The target was a bacterial protein containing a histidine kinase/HSP90-like ATPase domain, and the binder was a helical miniprotein of 76 residues. All structures and effects on binding described here came from a prediction model, and none was measured in a laboratory.

Target sequence: MPDDLILTVPPIWEEIEGVREAVRAHLQRQGIGDGSVDALSMVATELMENANKYGAFGVGDKITMTLEQGSAAITVGVRHAIGAADDSNLVRLDRTVQWIRGFQDPFEAYVARLEEVSAQSLYSEESGLGLVRIAYEGRAILDFCLEADGTVTVSAVYPL

Starting design: SKRRIARKALRVALKTIKEALEGGATVDKLQKIENLFVQPLANWLEDNGLHLEPEGIAILSSMQQAFKEAKAEAAS

The two are predicted to dock like this:
Amino acid sequence: MPDDLILTVPPIWEEIEGVREAVRAHLQRQGIGDGSVDALSMVATELMENANKYGAFGVGDKITMTLEQGSAAITVGVRHAIGAADDSNLVRLDRTVQWIRGFQDPFEAYVARLEEVSAQSLYSEESGLGLVRIAYEGRAILDFCLEADGTVTVSAVYPL
Amino acid sequence: SKRRIARKALRVALKTIKEALEGGATVDKLQKIENLFVQPLANWLEDNGLHLEPEGIAILSSMQQAFKEAKAEAAS
Repeated sequence: MPDDLILTVPPIWEEIEGVREAVRAHLQRQGIGDGSVDALSMVATELMENANKYGAFGVGDKITMTLEQGSAAITVGVRHAIGAADDSNLVRLDRTVQWIRGFQDPFEAYVARLEEVSAQSLYSEESGLGLVRIAYEGRAILDFCLEADGTVTVSAVYPL
Repeated sequence: SKRRIARKALRVALKTIKEALEGGATVDKLQKIENLFVQPLANWLEDNGLHLEPEGIAILSSMQQAFKEAKAEAAS
């Protein structure tokens, strides 16, 4: 669809950093307001970073990000491979998503997470804040789906 | 329940700022705490129209000012 964006990038931190700019430029071309552009760019980046940290990648494997624009929402999806040895990462993802969804106000999840982590270890290396930021700053509803081919798609639905 | 969330967030913010200031955090770490916690808390309070008690507001403002001064001093 002409309003959709699809990016396929290798699981390399430098390549993932470029996703923010690509998403921003695409949304600006679609006339999306600056606040939503900022939020969606952050959501896409955090989902990509999550995929890079927890995905399983062989030679040539890539991460696929999609922006699907609907009339009432934009859905950001990130699809990546999972390995059989990474079942614990899938369990952690599920637990985190369900834990976040259990809060009536996702800002409460953000505060709870910040309270649990030390200032020393948090802000550069701890991935738990990324998913919580999606829910609270992005105002997006998180979910995930294990695909038939053994890949996982983590999605965030951002209401317009 | 927004007031309960606000009170908890204030306590966590004050603890986090105090620990960073007492621990001699770097400019980079202080900037990250401001971007990831202090500023979002202020924005959330404003977005929800929350009226903290005047004492709590004064304490938060004083800590934010001390935080800005510490960043400026560390950068010089």

The starting design rested on the target through its first two helices. On helix 1, K2, R4 and K8 formed salt bridges with the target's D105, E108 and E115, respectively, while I5, A9 and V12 covered the area around its F107 and V111. On helix 2, L41 and W44 also met F107, and K32, L36, F37 and P40 reached the target's Y123, Y110, L114 and Y136, respectively. Each new design was built from the best design so far and compared with it. Replacements always refer to binder residues.

The first design carried R3→I/W44→H. R3 had no steady contact, whereas W44 hydrogen-bonded to the target's D105 and lay against F107. The pair was predicted to be damaging, and the model could no longer place the binder with confidence. The smaller histidine may have covered F107 poorly, although the two effects could not be separated.

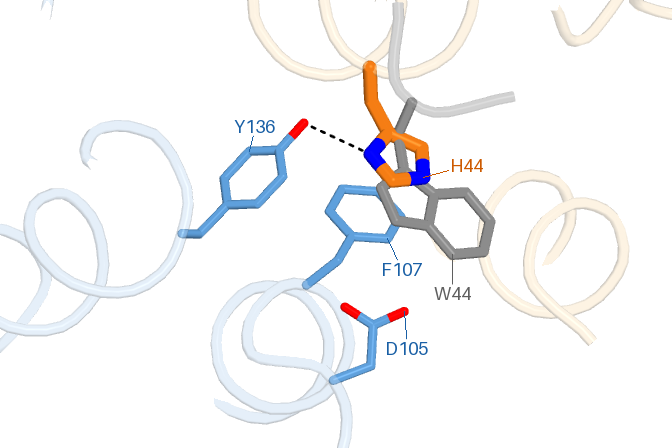
W44→H near the target's D105, F107 and Y136, with the old side chain gray, the new one orange and target residues blue. Dashes in these pictures mark polar contacts in a single prediction; the discussion ignores those that don't recur across predictions.

I5→M changed a residue that leaned on the target's F107 and E108. This design was inferior by the score, and its binding position was uncertain. A compact, branched side chain may fit there better than a long, flexible one.

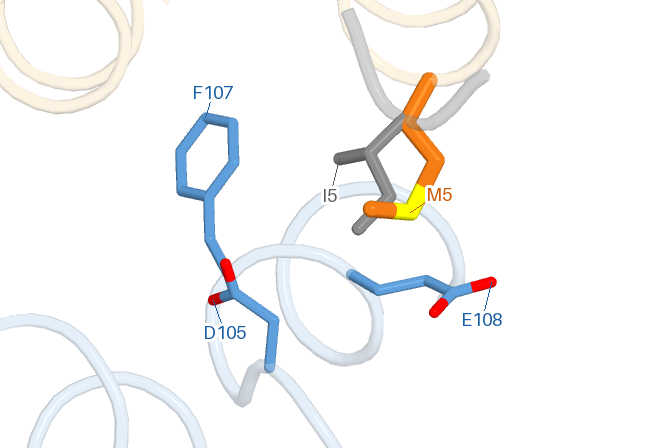
I5→M, laid onto the earlier design's pose, with the target's D105, F107 and E108.

W44→Y altered the aromatic residue touching the target's D105 and F107. The result was expected to be a much stronger binder and became the best design so far. Tyrosine kept the hydrogen bond and the F107 contact and added packing against D105 and Y136, although the binder's P40 lost touch with Y136 and its L41 with F107. A single ring tipped with a hydroxyl probably suited this partly polar site better than the bulkier indole.

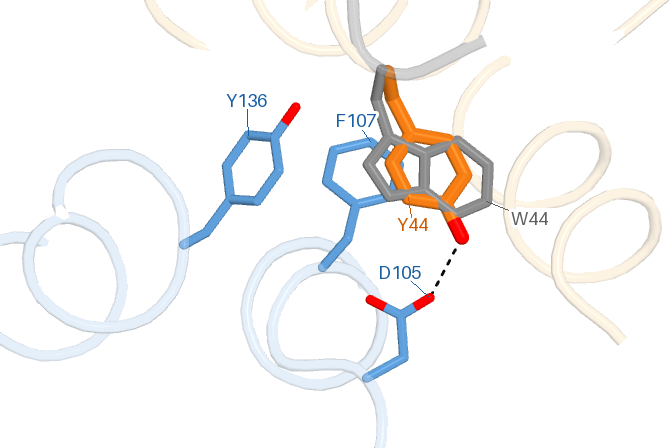
W44→Y with the target's D105, F107 and Y136.

L41→V shortened a side chain that now only grazed the target's F107. The replacement was predicted to be damaging. Valine grazed F107 too, so the contacts offered no explanation, though its lower helix propensity may have mattered.

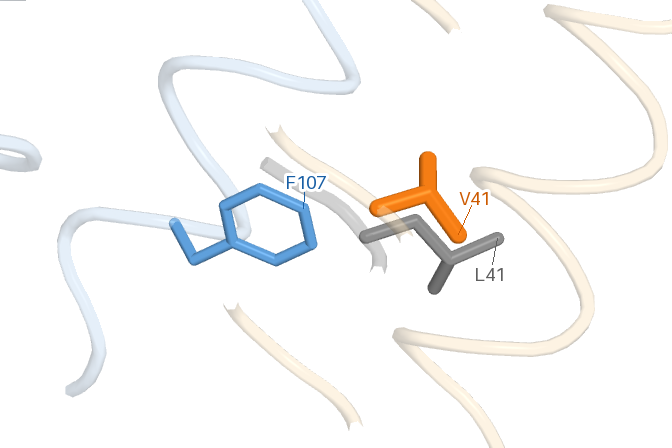
L41→V beside the target's F107.

K8→R replaced a lysine that rested on the target's V111 and paired with E115. It was predicted to be tolerated, with essentially no change, and was not carried forward. Arginine preserved both interactions and also reached A112, while the binder's K32 gained a hydrogen bond to the backbone of the target's L122. Either positive side chain apparently served.

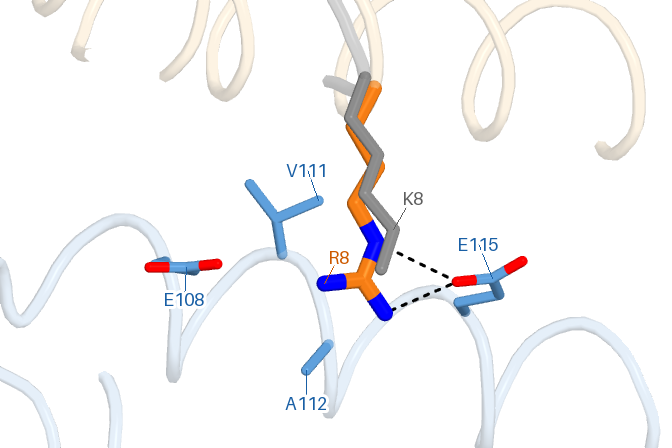
K8→R with the target's E108, V111, A112 and E115.

Next came T16→S/K29→Q. T16 had brushed the target's S118, and K29 had made a backbone hydrogen bond with its Y123. This design was superior by the score, and both replacements were kept. S16 only skimmed L122, while Q29 packed against Y123. The binder's K32 traded its Y123 contact for hydrogen bonds to the backbone of L122 and S124, and its V12 reached L114. The binder may have settled better against this end of the site, but neither replacement could be credited alone.

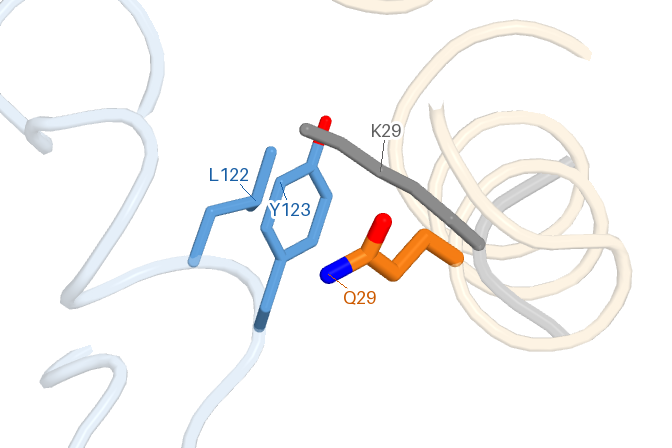
K29→Q with the target's L122 and Y123.

K2→R/I5→R changed both the salt-bridge partner of the target's D105 and the isoleucine lying across D105, F107 and E108. A far weaker binder was expected, and no reliable pose emerged. Despite the acids nearby, a long, charged side chain at position 5 probably made a poor cover for F107. That would agree with the methionine result, though K2→R may have contributed.

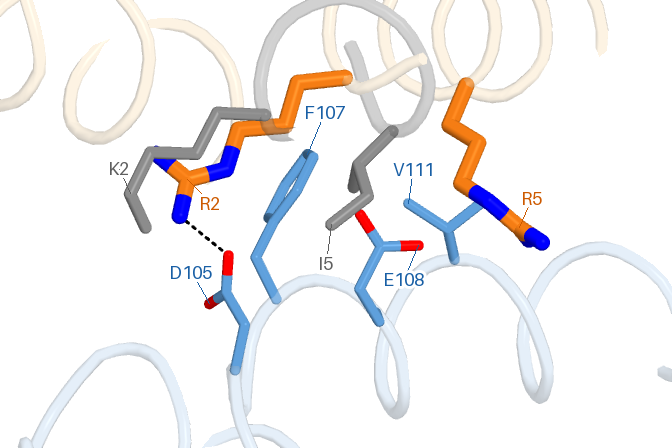
K2→R/I5→R with the target's D105, F107, E108 and V111.

L36→H replaced a leucine that nestled against the target's L122 and L129 and hydrogen-bonded through its backbone to Y110. By the score, this design was inferior. Histidine kept the Y110 bond and the L129 contact but lost L122, and backbone hydrogen bonds from the binder's K32 to L122 and Y44 to Y136 disappeared. A polar ring seemed a poor match for a patch of leucines.

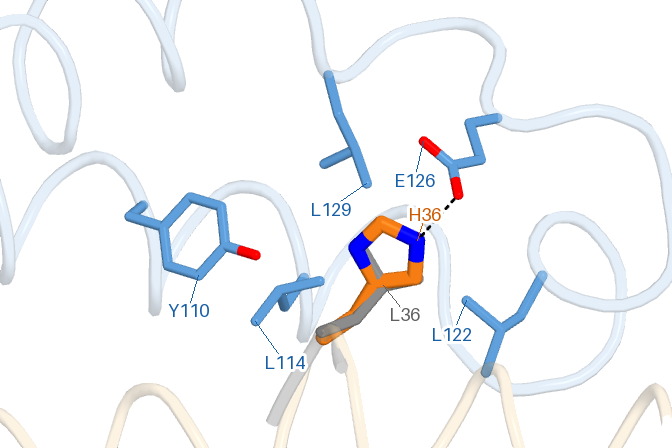
L36→H with the target's Y110, L114, L122, E126 and L129.

A9→L enlarged a small residue facing the target's F107 and V111. The design was expected to be a weaker binder. Leucine touched the same residues and the binder's K32 regained Y123, but Y44 lost its backbone hydrogen bond to Y136. The extra bulk may have pushed the binder slightly out of place.

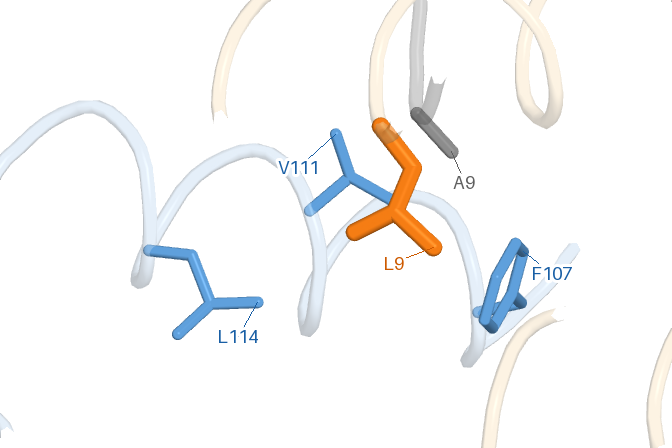
A9→L with the target's F107, V111 and L114.

Y44→K exchanged the tyrosine that engaged the target's D105, F107 and Y136. It was predicted to be severely damaging, leaving the model unsure where the binder sat. Lysine could in principle pair with D105, but it offered no broad, flat face for the aromatic neighbours, which this site appeared to need.

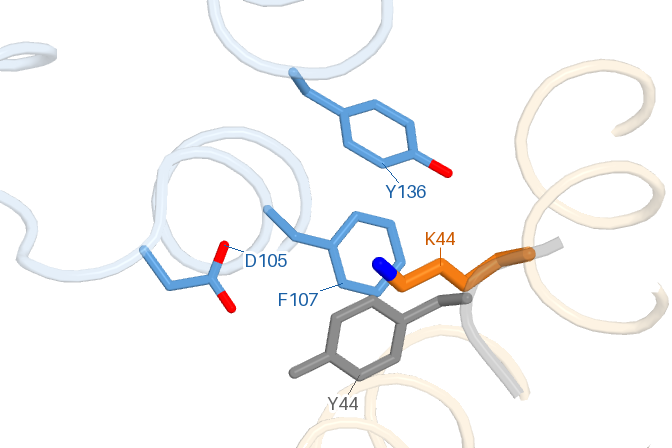
Y44→K with the target's D105, F107 and Y136.

K8→H revisited the lysine contacting the target's V111 and E115. The score was about level, so lysine stayed. Histidine still lay on V111 and made a hydrogen bond to E115 in place of the salt bridge, suggesting that a polar partner was enough without a full charge.

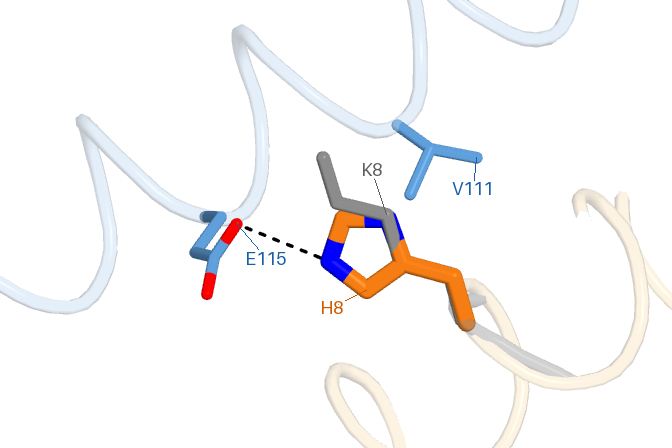
K8→H with the target's V111 and E115.

A20→G removed a methyl group that lightly touched the target's Y123. The replacement was predicted to be advantageous and was carried forward. Glycine itself hardly met A119, but the binder's E19 now packed against that residue, and its A25 and K32 against Y123. In exchange, K32 gave up its hydrogen bonds to L122 and S124, and V12 left L114. Removing the side chain perhaps let the end of helix 1 and the following loop move closer to the target.

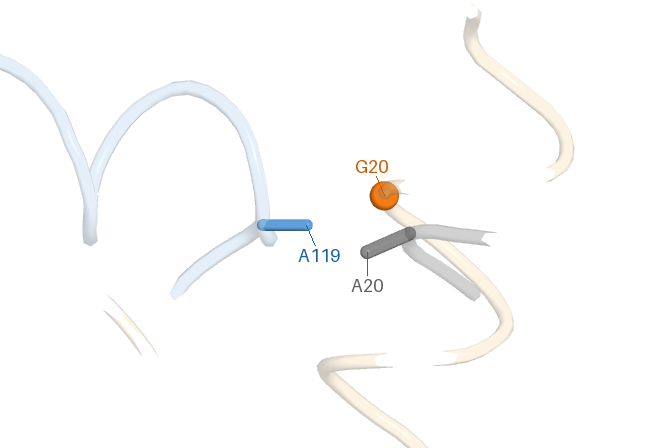
A20→G beside the target's A119, with the old binder laid onto the new pose.

L36→H was then tried in this new background, where the leucine touched the target's L114 as well as L122, L129 and Y110. A weaker binder was expected. Histidine lost L114, and although the binder's V12 picked that up, E19 lost A119 and I33 lost both A119 and L122. The polar ring seemed to unsettle the neighbouring packing.

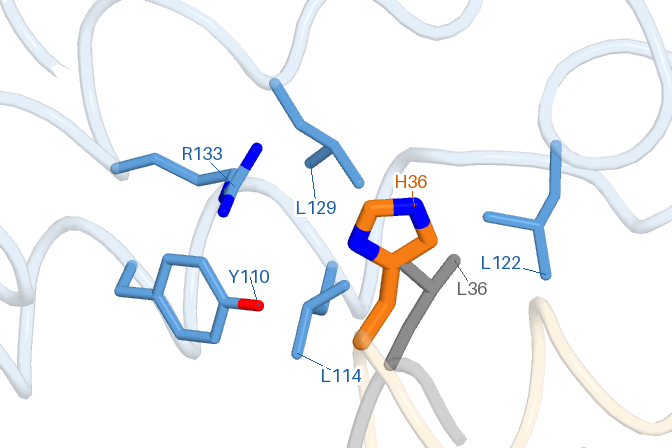
L36→H with the target's Y110, L114, L122, L129 and R133.

K32→I/L36→H combined the same histidine with a change to the lysine lying against the target's Y123. The combination was inferior by the score. I32 touched both L122 and Y123, and the binder's F37 reached L122, but H36 again missed L114, and E19, A25 and I33 all lost contacts. Added hydrophobic surface nearby apparently did not make up for the leucine.

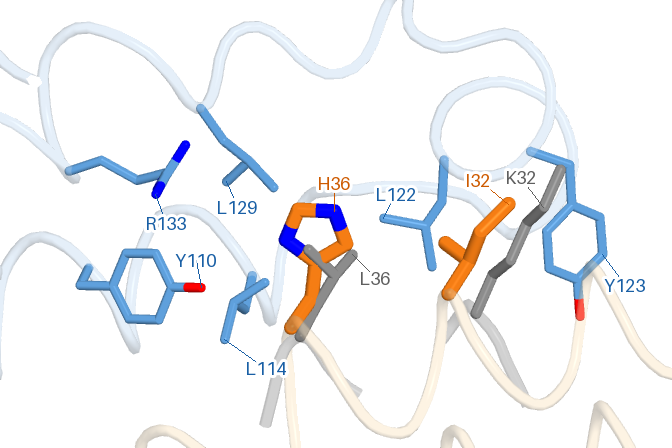
K32→I/L36→H with the target's Y110, L114, L122, Y123, L129 and R133.

L36→H/A72→E changed that leucine together with a helix 3 alanine that had no steady target contact. The pair was predicted to be highly damaging. H36 kept only its backbone bond to the target's Y110, losing all three leucines, and E72 made no lasting contact. The lost packing was a likely cause, but since histidine alone had cost less, E72 may have added an indirect penalty.

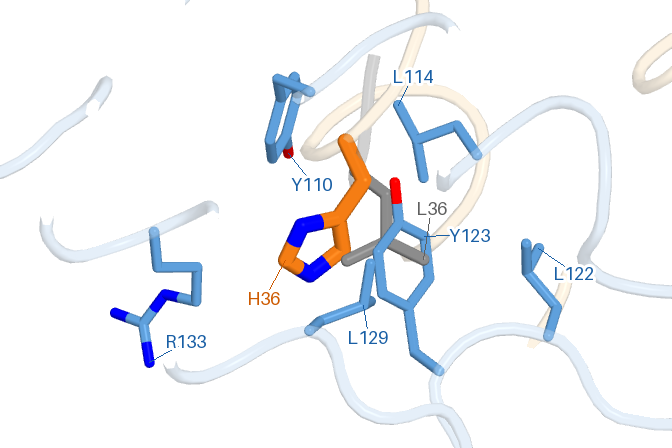
L36→H with the target's Y110, L114, L122, Y123, L129 and R133.

A58→R changed another helix 3 residue with no steady target contact. This design was expected to be a weaker binder. Arginine found no partner on the target either, and the binder's E19 slipped off A119. The contacts did not reveal how the two were connected.

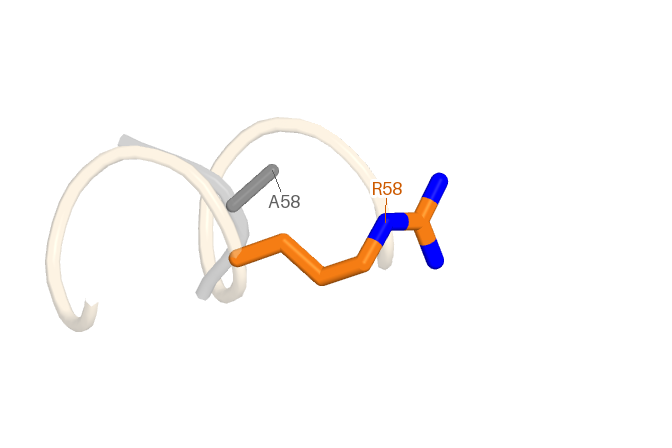
A58→R, with the old binder laid onto the new pose and no target residue close enough to be drawn.

The best design overall therefore carried T16→S/A20→G/K29→Q/W44→Y. It was expected to be a far stronger binder than the starting design, and its interface was predicted with confidence.

Final design: SKRRIARKALRVALKSIKEGLEGGATVDQLQKIENLFVQPLANYLEDNGLHLEPEGIAILSSMQQAFKEAKAEAAS

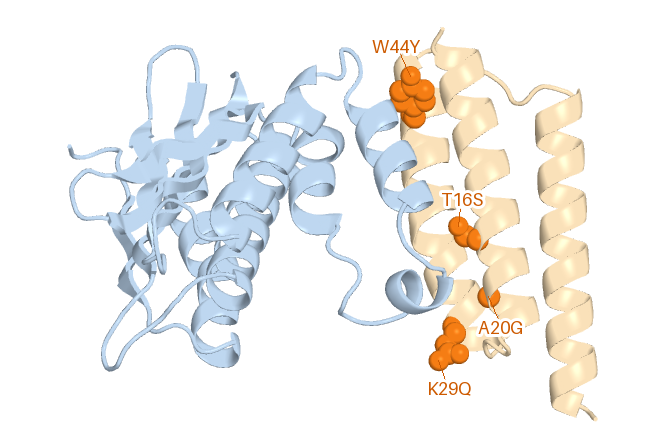
The whole final complex, with the target pale blue, the binder pale orange and the side chains that differ from the start as orange spheres.

For this target, the predictions favored a close-fitting, largely hydrophobic interface with polar edges. Around the target's F107, they favored tyrosine at binder position 44, which also engaged D105 and Y136, along with isoleucine at 5, a small alanine at 9 and leucine at 41. Position 36 did best with leucine against the target's L114, L122 and L129. Near the target's A119 and Y123, glycine at 20 and the pairing of serine at 16 with glutamine at 29 were preferred, with I33 supplying hydrophobic packing. At the edge, K2 paired with D105, and position 8 accepted lysine, arginine or histidine opposite E115. The predictions argued against lysine at 44, histidine at 36, extra bulk at 9, valine at 41 and long, flexible side chains at 5, and neither design that added charge to helix 3 was favored.